# A minibinder for a DUF655 domain-containing protein

The target is a DUF655 domain-containing protein from Archaea.

Target sequence: MEKPKVERSEGKEKLEDYAYVLDFMPYGHPDDKRPIHRREPLAQVVGERNFTLLEVSIRKGKQPLVMDRVYIGKGERDVVYKIKRRLRYEDLTPAAKTELPYVIEHIIKQDEKKYVDFFNKADSITTRMHQLELLPGVGKKMMWAIIEERKKRPFESFEDIAQRVKGIQRPEKLIVSRIIYEIKNPQTKYKLFTA

Starting binder sequence: HLSREAAEAEAERRMEPIYRIHAAKYEARRRRSGSGSSSEELEAEHKRELRAAMRQAIRQLFEDNGVEISPQEVQQMIEEFLKRQ

Co-folded model of the target and the binder:
């Protein structure tokens, strides 16, 4: 007789192969009352594919910096030892919360084509709601402006969007804000960028 | 708006008082440390807080002047400054 399925945070982390460091805690959590030699180094990280927040342990002798990209997939890991658990936004340290928007922006810029493709391919969700309208500050008027411009020719970059769509100066910032909104509100009905 | 080179020079000038304030806080914490904190923990926390403050100051400076800077460049500036101290 097989045991019941156990859904562990590590199973969900198989969708993330790489993550970026938000905070490194060489002596683990400050709340940990154990002697220092019993505490493992920890990091809080954000996955680059689905923006999953994770707590990971760090191999002895490694000291990742904030913004370092670390492997967290199923293969051999050189920096991360174990994936400990999935984090909610409120589980982040104050330092990690401060870094999160900058790290997400960096991730976005490293994969600009993917997020420009969102602007080119975004579609209706219902007869009254469009995926573009989930971006902060994008209402019906701006949604139609985006759609009209992409019909002329597809957007080629964030800069191209900013030049062609009046009212959008930094489209990457809209993406960052929406991702953070989804991280902070995991119960939201529609998710664009998080799992 | 400052040029890239002028923004870098200004970042160096802004890191100096941040360094001094945090060094003073660290020394005060060391003198007042009790059985709840070790010297290694206090030093690690100091380094963490100092670097976070410097990152925030540099990012704000460059954003205020419309100058792009990568996270790696910010970190390099901080580590080069700290190496000279």
């Amino acid at each position: 007789m097989e045991k019941p399925k156990v859904e562990r945070s590590e199973g969900k982390e198989k969708l993330e192969d790489y993550a970026y460091v938000l905070d490194f805690m060489p002596y683990g959590h400050p709340d940990d009352k154990r002697p220092i030699h019993r505490r493992e180094p920890l990091a809080q990280v954000v996955g680059e594919r689905n923006f999953t927040l994770l707590e990971v342990s760090i191999r002895k002798g490694k000291q990742p910096l904030v913004m370092d990209r670390v492997y967290i997939g199923k293969g051999e890991r050189d920096v991360v030892y174990k994936i400990k658990r999935r984090l909610r936004y409120e589980d982040l340290t104050p330092a990690a919360k401060t870094e999160l928007p900058y790290v997400i922006e960096h991730i976005i810029k490293q994969d600009e084509k993917k997020y420009v493709d969102f602007f080119n391919k975004a579609d209706s969700i219902t007869t009254r709601m469009h995926q573009l309208e989930l971006l902060p500050g994008v209402g019906k008027k701006m949604m139609w402006a985006i759609i009209e411009e992409r019909k002329k020719r597809p957007f080629e970059s964030f800069e191209d969007i900013a030049q062609r769509v009046k009212g959008i100066q930094r489209p990457e910032k809209l993406i960052v804000s929406r991702i953070i909104y989804e991280i902070k509100n995991p119960q939201t009905k529609y998710k664009l960028f998080t799992a | 708006h400052l040029s890239r080179e002028a923004a870098e020079a200004e970042a160096e000038r802004r890191m100096e008082p941040i360094y001094r304030i945090h060094a003073a806080k660290y020394e005060a914490r060391r003198r007042r440390s009790g059985s709840g904190s070790s010297s290694e923990e206090l030093e690690a926390e100091h380094k963490r807080e100092l670097r976070a403050a410097m990152r925030q100051a540099i990012r704000q400076l460059f954003e205020d002047n419309g100058v792009e800077i990568s996270p790696q460049e910010v970190q390099q500036m901080i580590e080069e400054f700290l190496k000279r101290q």

None of these binders has been made or tested, and every structure and outcome here is computed rather than measured.

## The binder's second helix

Q: Trial 1 makes A44L+Q56I in helix 2 of the starting design. The binder's Ala44 rests against the target's Tyr27, while Gln56 only grazes the target's Thr98 and Tyr102. Is the pair predicted to favour binding or disfavour it?

A: Disfavour it, so the starting design remains the incumbent, the best so far. The mutant cannot be placed on the target with confidence. Leucine may be too large for the space beside Tyr27, or the β-branched isoleucine may suit the helix poorly, but the two effects cannot be separated.

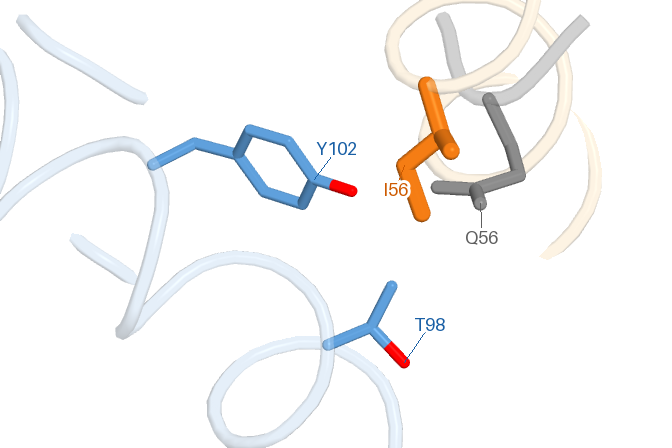
Q56I with the target's Thr98 and Tyr102, coloured like all the close-ups with the old side chain gray, the new one orange and target residues blue. Throughout, dashed lines are the polar contacts of just the one model drawn; the discussion ignores those that don't recur across predictions.

Q: Trial 2 is R55P, also in helix 2. Arg55 lies against the target's Val66 and Glu99 and forms a salt bridge with the latter. Is predicted binding lower or higher afterwards?

A: Lower, and the mutation is dropped. Again no reliable complex emerges. Proline has no charge to offer Glu99 and no backbone NH for helical hydrogen bonding, so it probably costs the salt bridge and distorts the helix too.

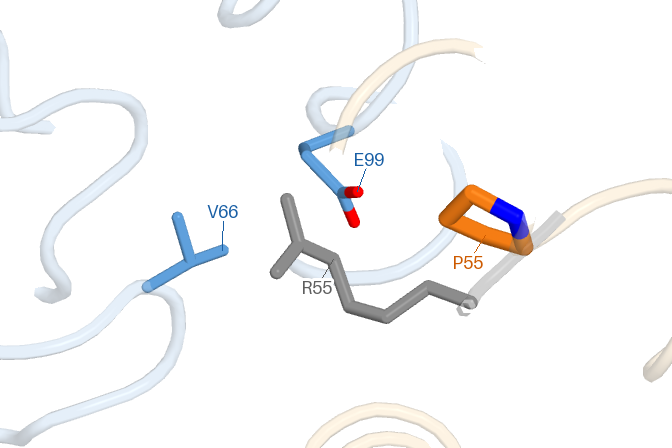
R55P with the target's Val66 and Glu99.

## The third helix

Q: Trial 3 is Q75V, in helix 3, where Gln75 just brushes the target's Leu65. Does it raise, lower or preserve predicted binding?

A: It raises it, and this design becomes the incumbent. Val75 settles against Leu65, and the binder's Gln72 comes into contact with the target's His106. A compact nonpolar side chain probably suits this hydrophobic stretch of the target better than a flexible amide does.

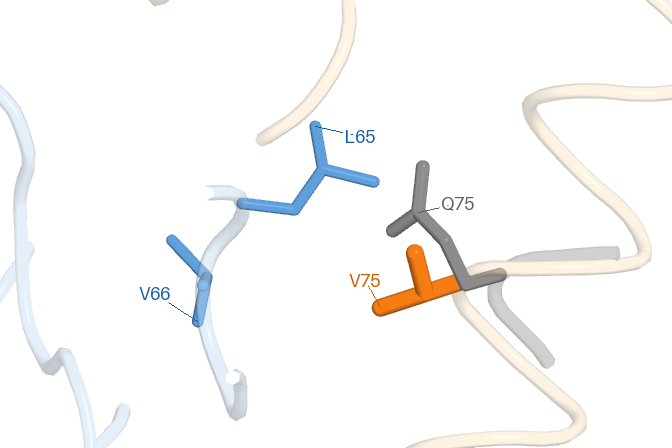
Q75V with the target's Leu65 and Val66.

Q: Trial 4 is Q72L, a turn earlier in the same helix. Gln72 leans on the target's His106 and forms a hydrogen bond with it. Is any binding benefit predicted?

A: Yes, a large one, and Leu72 is carried forward. It keeps the contact with His106 without the hydrogen bond, which suggests that covering the ring with a nonpolar surface is worth more here than a polar partner.

The wider interface shifts too, and may contribute. The binder's Glu41, Ala44 and Arg51 gain contacts with the target's Tyr27, Pro26 and Leu65, respectively. The binder's Glu40 eases away from Tyr27, Pro71 from His106, and Val75 from Leu65.

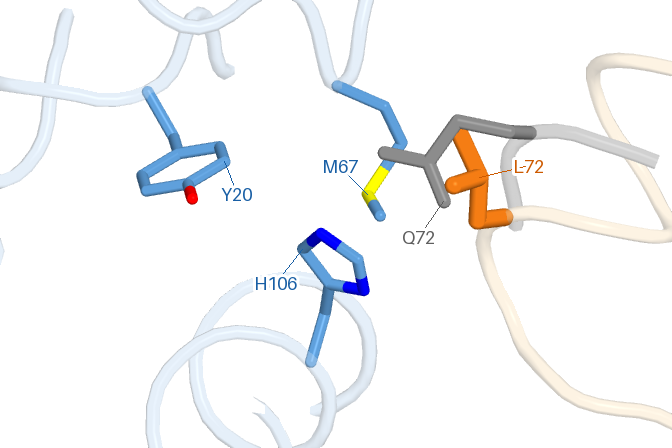
Q72L with the target's Tyr20, Met67 and His106.

Q: Trial 5 is E79F, further along helix 3, where Glu79 sits against the target's Leu65. Should it favour binding or disfavour it?

A: It is predicted to disfavour it strongly, and the incumbent stands. No trustworthy binding arrangement is found. Phenylalanine might seem a natural neighbour for leucine, but its rigid ring may not fit where a flexible glutamate can lie alongside and keep its charge in water.

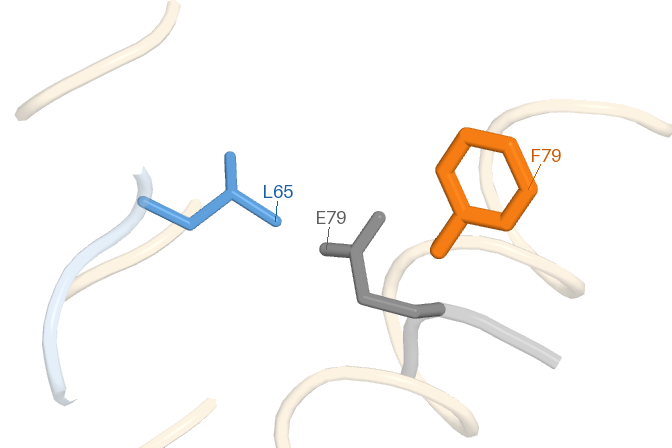
E79F with the target's Leu65.

## Along helix 2 and into the next loop

Q: Trial 6 is E40A, near the start of helix 2. Glu40 has only a glancing contact with the target's Tyr27. Is modelled binding lower or higher after the mutation?

A: Neither; it is essentially the same, and the mutation is not kept. Ala40 skims Tyr27 much as glutamate does, and the binder's Ala44 loses its contact with the target's Pro26. Position 40 seems too peripheral for its charge to matter much.

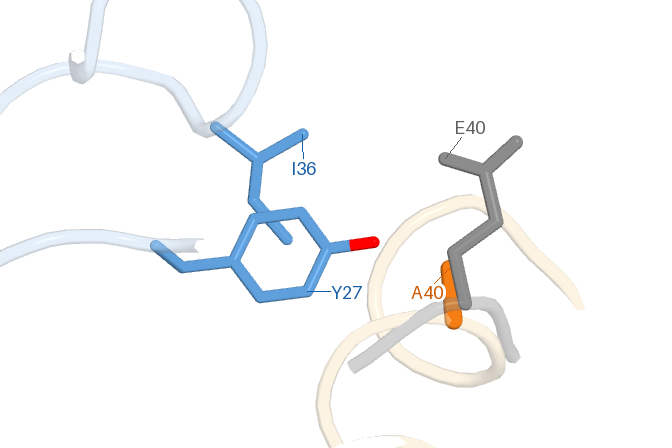
E40A with the target's Tyr27 and Ile36.

Q: Trial 7 makes E68S+L72Y. In the incumbent, Glu68, in the loop before helix 3, forms a salt bridge with the target's Arg170, and Leu72 covers the target's His106. Does the pair raise, lower or preserve predicted binding?

A: It lowers it sharply, and both mutations are discarded. Ser68 finds no lasting partner, and Tyr72 hardly reaches the target's Met67 and His106. The binder's Arg51 and Pro71 lose the target's Leu65 and Glu105, respectively, although Glu40 regains Tyr27 and Val75 regains Leu65. The lost salt bridge, a poor fit of the bulky tyrosine, or both could be responsible.

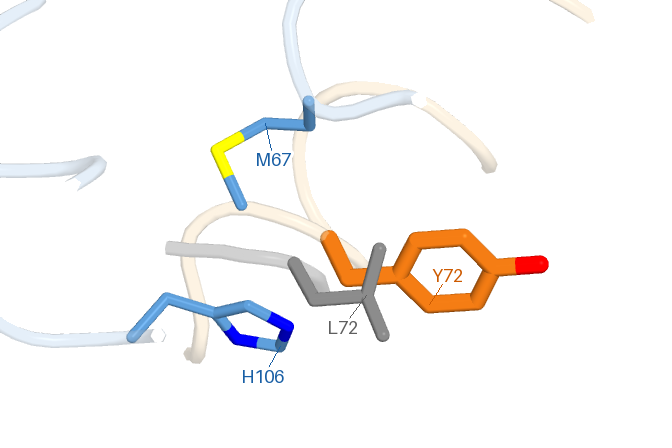
L72Y with the target's Met67 and His106.

Q: Trial 8 is R59M, late in helix 2. Arg59 forms a salt bridge with the target's Glu99 and lies against its Tyr102. Is any binding benefit expected?

A: None. It is predicted to be a serious liability, so Arg59 stays. The mutant's position on the target is left uncertain. Methionine is long and flexible like arginine but uncharged, which points to the pairing with Glu99 as the likely loss.

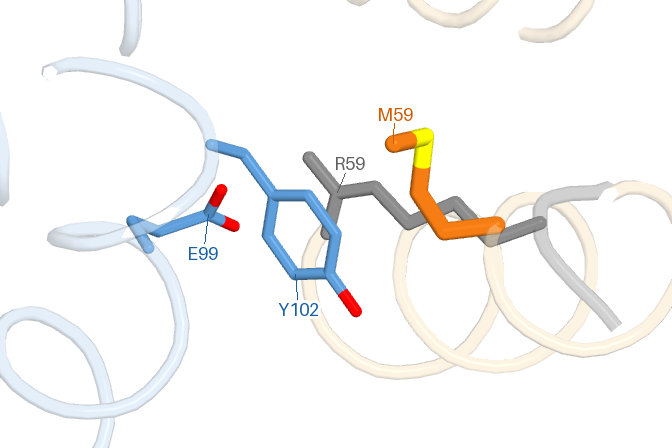
R59M with the target's Glu99 and Tyr102.

## Helix 1 and the interface on either side

Q: Trial 9 is P17A, in helix 1. Pro17 has no persistent contact with the target. Is the mutation predicted to favour binding or disfavour it?

A: Favour it, and Ala17 joins the incumbent. It makes no regular contact with the target either, so the contacts do not explain the gain. Replacing proline with helix-friendly alanine may steady the binder's own fold.

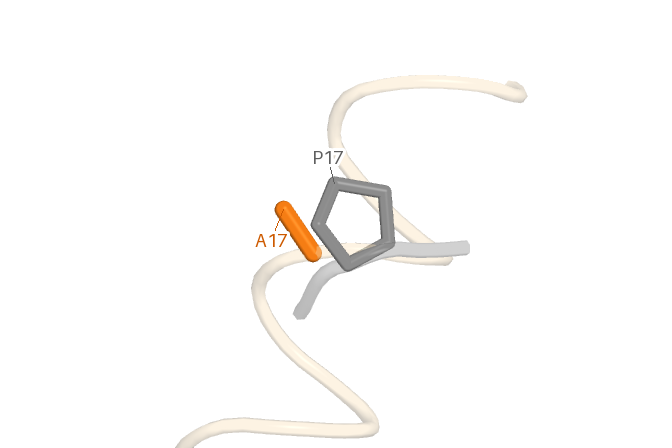
P17A, with no target residue near enough to be drawn.

Q: Trial 10 makes E41I+S70E. Glu41, in helix 2, touches the target's Tyr27 and forms a salt bridge with its Arg39. Ser70, in the loop before helix 3, has no settled partner on the target. Is predicted binding lower or higher afterwards?

A: Higher, and both mutations are carried forward. Ile41 gives up the salt bridge and nestles against the target's Tyr27 and Ile36. Glu70 forms a salt bridge with the target's Lys109, though it also comes near the like-charged Glu105. The binder's Leu72 adds a contact with the target's Met67. Better hydrophobic contact and the new charge pair are both plausible causes, and this trial cannot divide the credit.

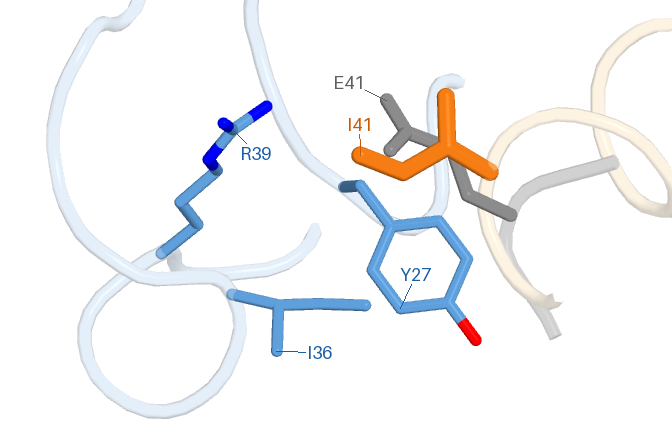
E41I with the target's Tyr27, Ile36 and Arg39.

Q: Trial 11 is R59H, in helix 2. Arg59 still pairs with the target's Glu99 and rests against its Tyr102. Does the mutation raise, lower or preserve modelled binding?

A: It lowers it greatly, and the incumbent is unchanged. His59 keeps the Tyr102 contact but not the salt bridge. The binder's Glu63 gains a hydrogen bond to Tyr102 and Ala44 regains the target's Pro26, while Glu70 and Pro71 move away from the target's Glu105. Histidine is shorter than arginine and mostly neutral. Taken with the methionine result, this suggests that the position needs a positive charge able to reach Glu99.

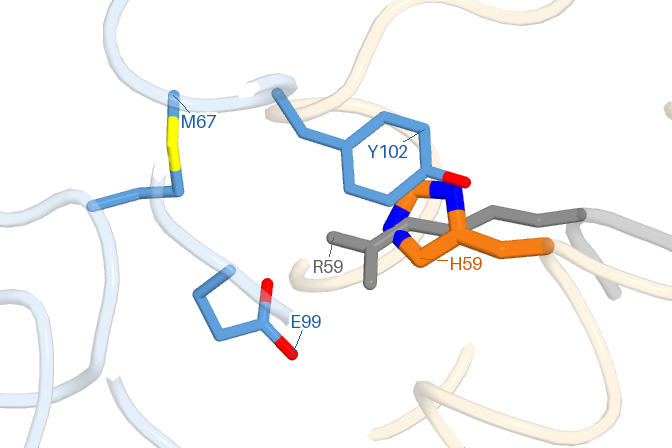
R59H with the target's Met67, Glu99 and Tyr102.

Q: Trial 12 makes R31A+E40A. Arg31, in helix 1, makes no sustained contact with the target, and Glu40, in helix 2, only skims the target's Tyr27 and Ile36. Is any binding benefit predicted?

A: No benefit, no harm, and neither mutation is kept. Ala31 also stays clear of the target, and Ala40 retains the same faint contacts. As with E40A alone, trimming side chains outside the main interface appears to matter little.

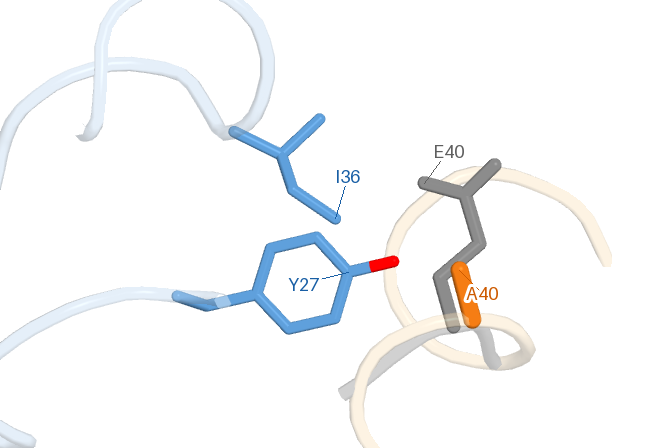
E40A with the target's Tyr27 and Ile36.

## Helix 3 and the binder's loops

Q: Trial 13 is V75T, in helix 3. In the incumbent, Val75 now rests against the target's Met67. Is the mutation expected to favour binding or disfavour it?

A: Disfavour it, by a wide margin, so Val75 stays. Thr75 instead touches the target's Leu65 and forms a hydrogen bond with the backbone of Val66. The binder's Pro71 loses the target's Glu105 and His106, and Glu70 draws away from Glu105.

Threonine has nearly the shape of valine, with a hydroxyl in place of a methyl. Its new hydrogen bond may pull the helix out of its better position. With both glutamine and threonine faring worse than valine, this site seems to prefer a nonpolar side chain.

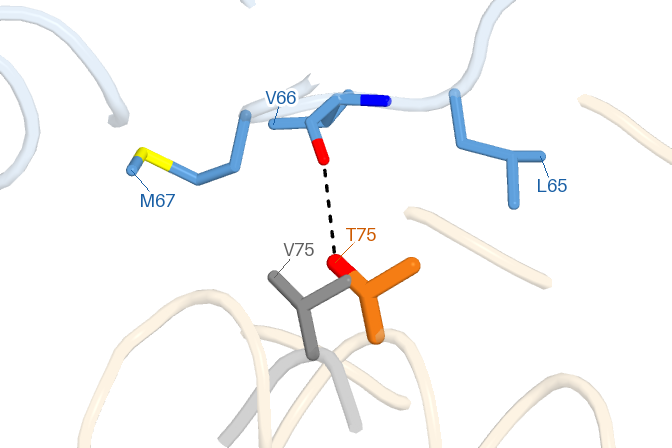
V75T with the target's Leu65, Val66 and Met67.

Q: Trial 14 is E70F, in the loop before helix 3. Glu70 pairs with the target's Lys109 while lying close to its negatively charged Glu105. Is computed binding lower or higher afterwards?

A: Lower, and Glu70 is retained. Phe70 makes only slight contact with Lys109, which the binder's Glu68 takes up in a salt bridge. Removing the possible repulsion from Glu105 apparently does not make up for losing Glu70's own charge pair, and an aromatic ring gains little among these charged residues.

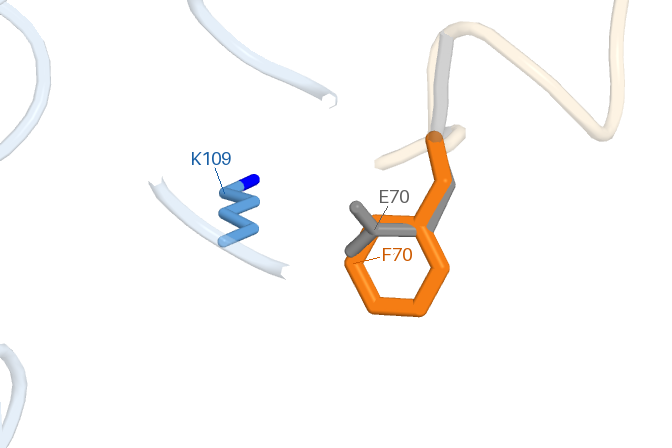
E70F with the target's Lys109.

Q: Trial 15 is S35G, in the loop between helices 1 and 2, where Ser35 has no consistent contact with the target. Does it raise, lower or preserve predicted binding?

A: It preserves it, and the incumbent stands. Gly35 does not engage the target either, and this linker probably tolerates the extra flexibility.

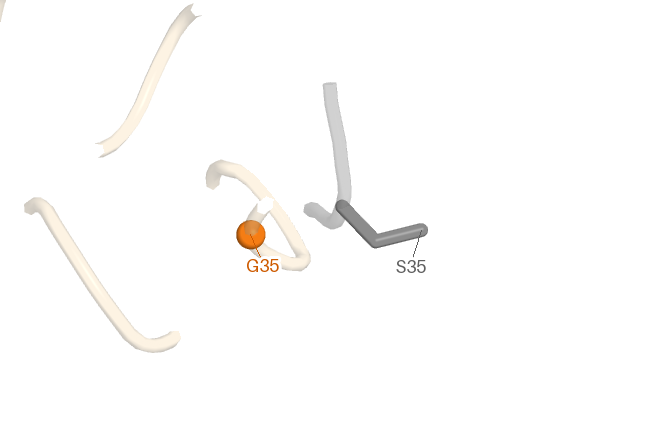
S35G, with no target residue near enough to be drawn.

## The interface as a whole

The best design is the one from trial 10, carrying P17A+E41I+S70E+Q72L+Q75V. It is predicted to bind far better than the starting design, and its interface is modelled with confidence.

Final binder sequence: HLSREAAEAEAERRMEAIYRIHAAKYEARRRRSGSGSSSEILEAEHKRELRAAMRQAIRQLFEDNGVEIEPLEVVQMIEEFLKRQ

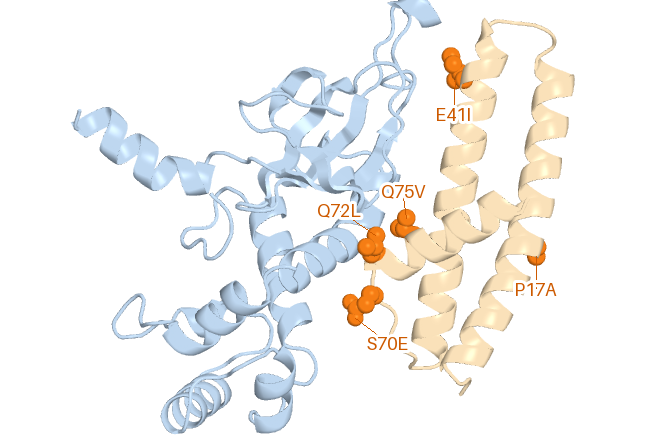
The whole final complex, with the target pale blue, the binder pale orange and the side chains that differ from the start as orange spheres.

The predictions favour compact nonpolar side chains where helix 3 meets the target's Met67 and His106. The binder's Leu72 covers both and Val75 meets Met67, while Pro71 touches both along with the target's Tyr102 and Glu105. At the other end, the favoured design sets Ile41 against the target's Tyr27 and Ile36, with the small Ala44 beside Tyr27, although neither position is tested alone.

Around these patches, the predictions favour complementary charges. The binder's Arg55 and Arg59 pair with the target's Glu99, and Arg48 with its Asp23. The acidic Glu68 and Glu70 meet the target's Arg170 and Lys109, respectively. The binder's Arg51 and Glu79 lie against the target's Leu65.

They disfavour proline at binder positions 17 and 55, losing the positive charge at 59, polar side chains at 75, and phenylalanine at 70 or 79. Leucine at 44 and tyrosine at 72 are suspect, though each is tried only alongside another mutation. Positions 31, 35 and 40 appear tolerant of the small residues tried. A hydrogen bond alone is a poor guide on this target, since predicted binding rises when one is lost at position 72 and falls when one is gained at 75.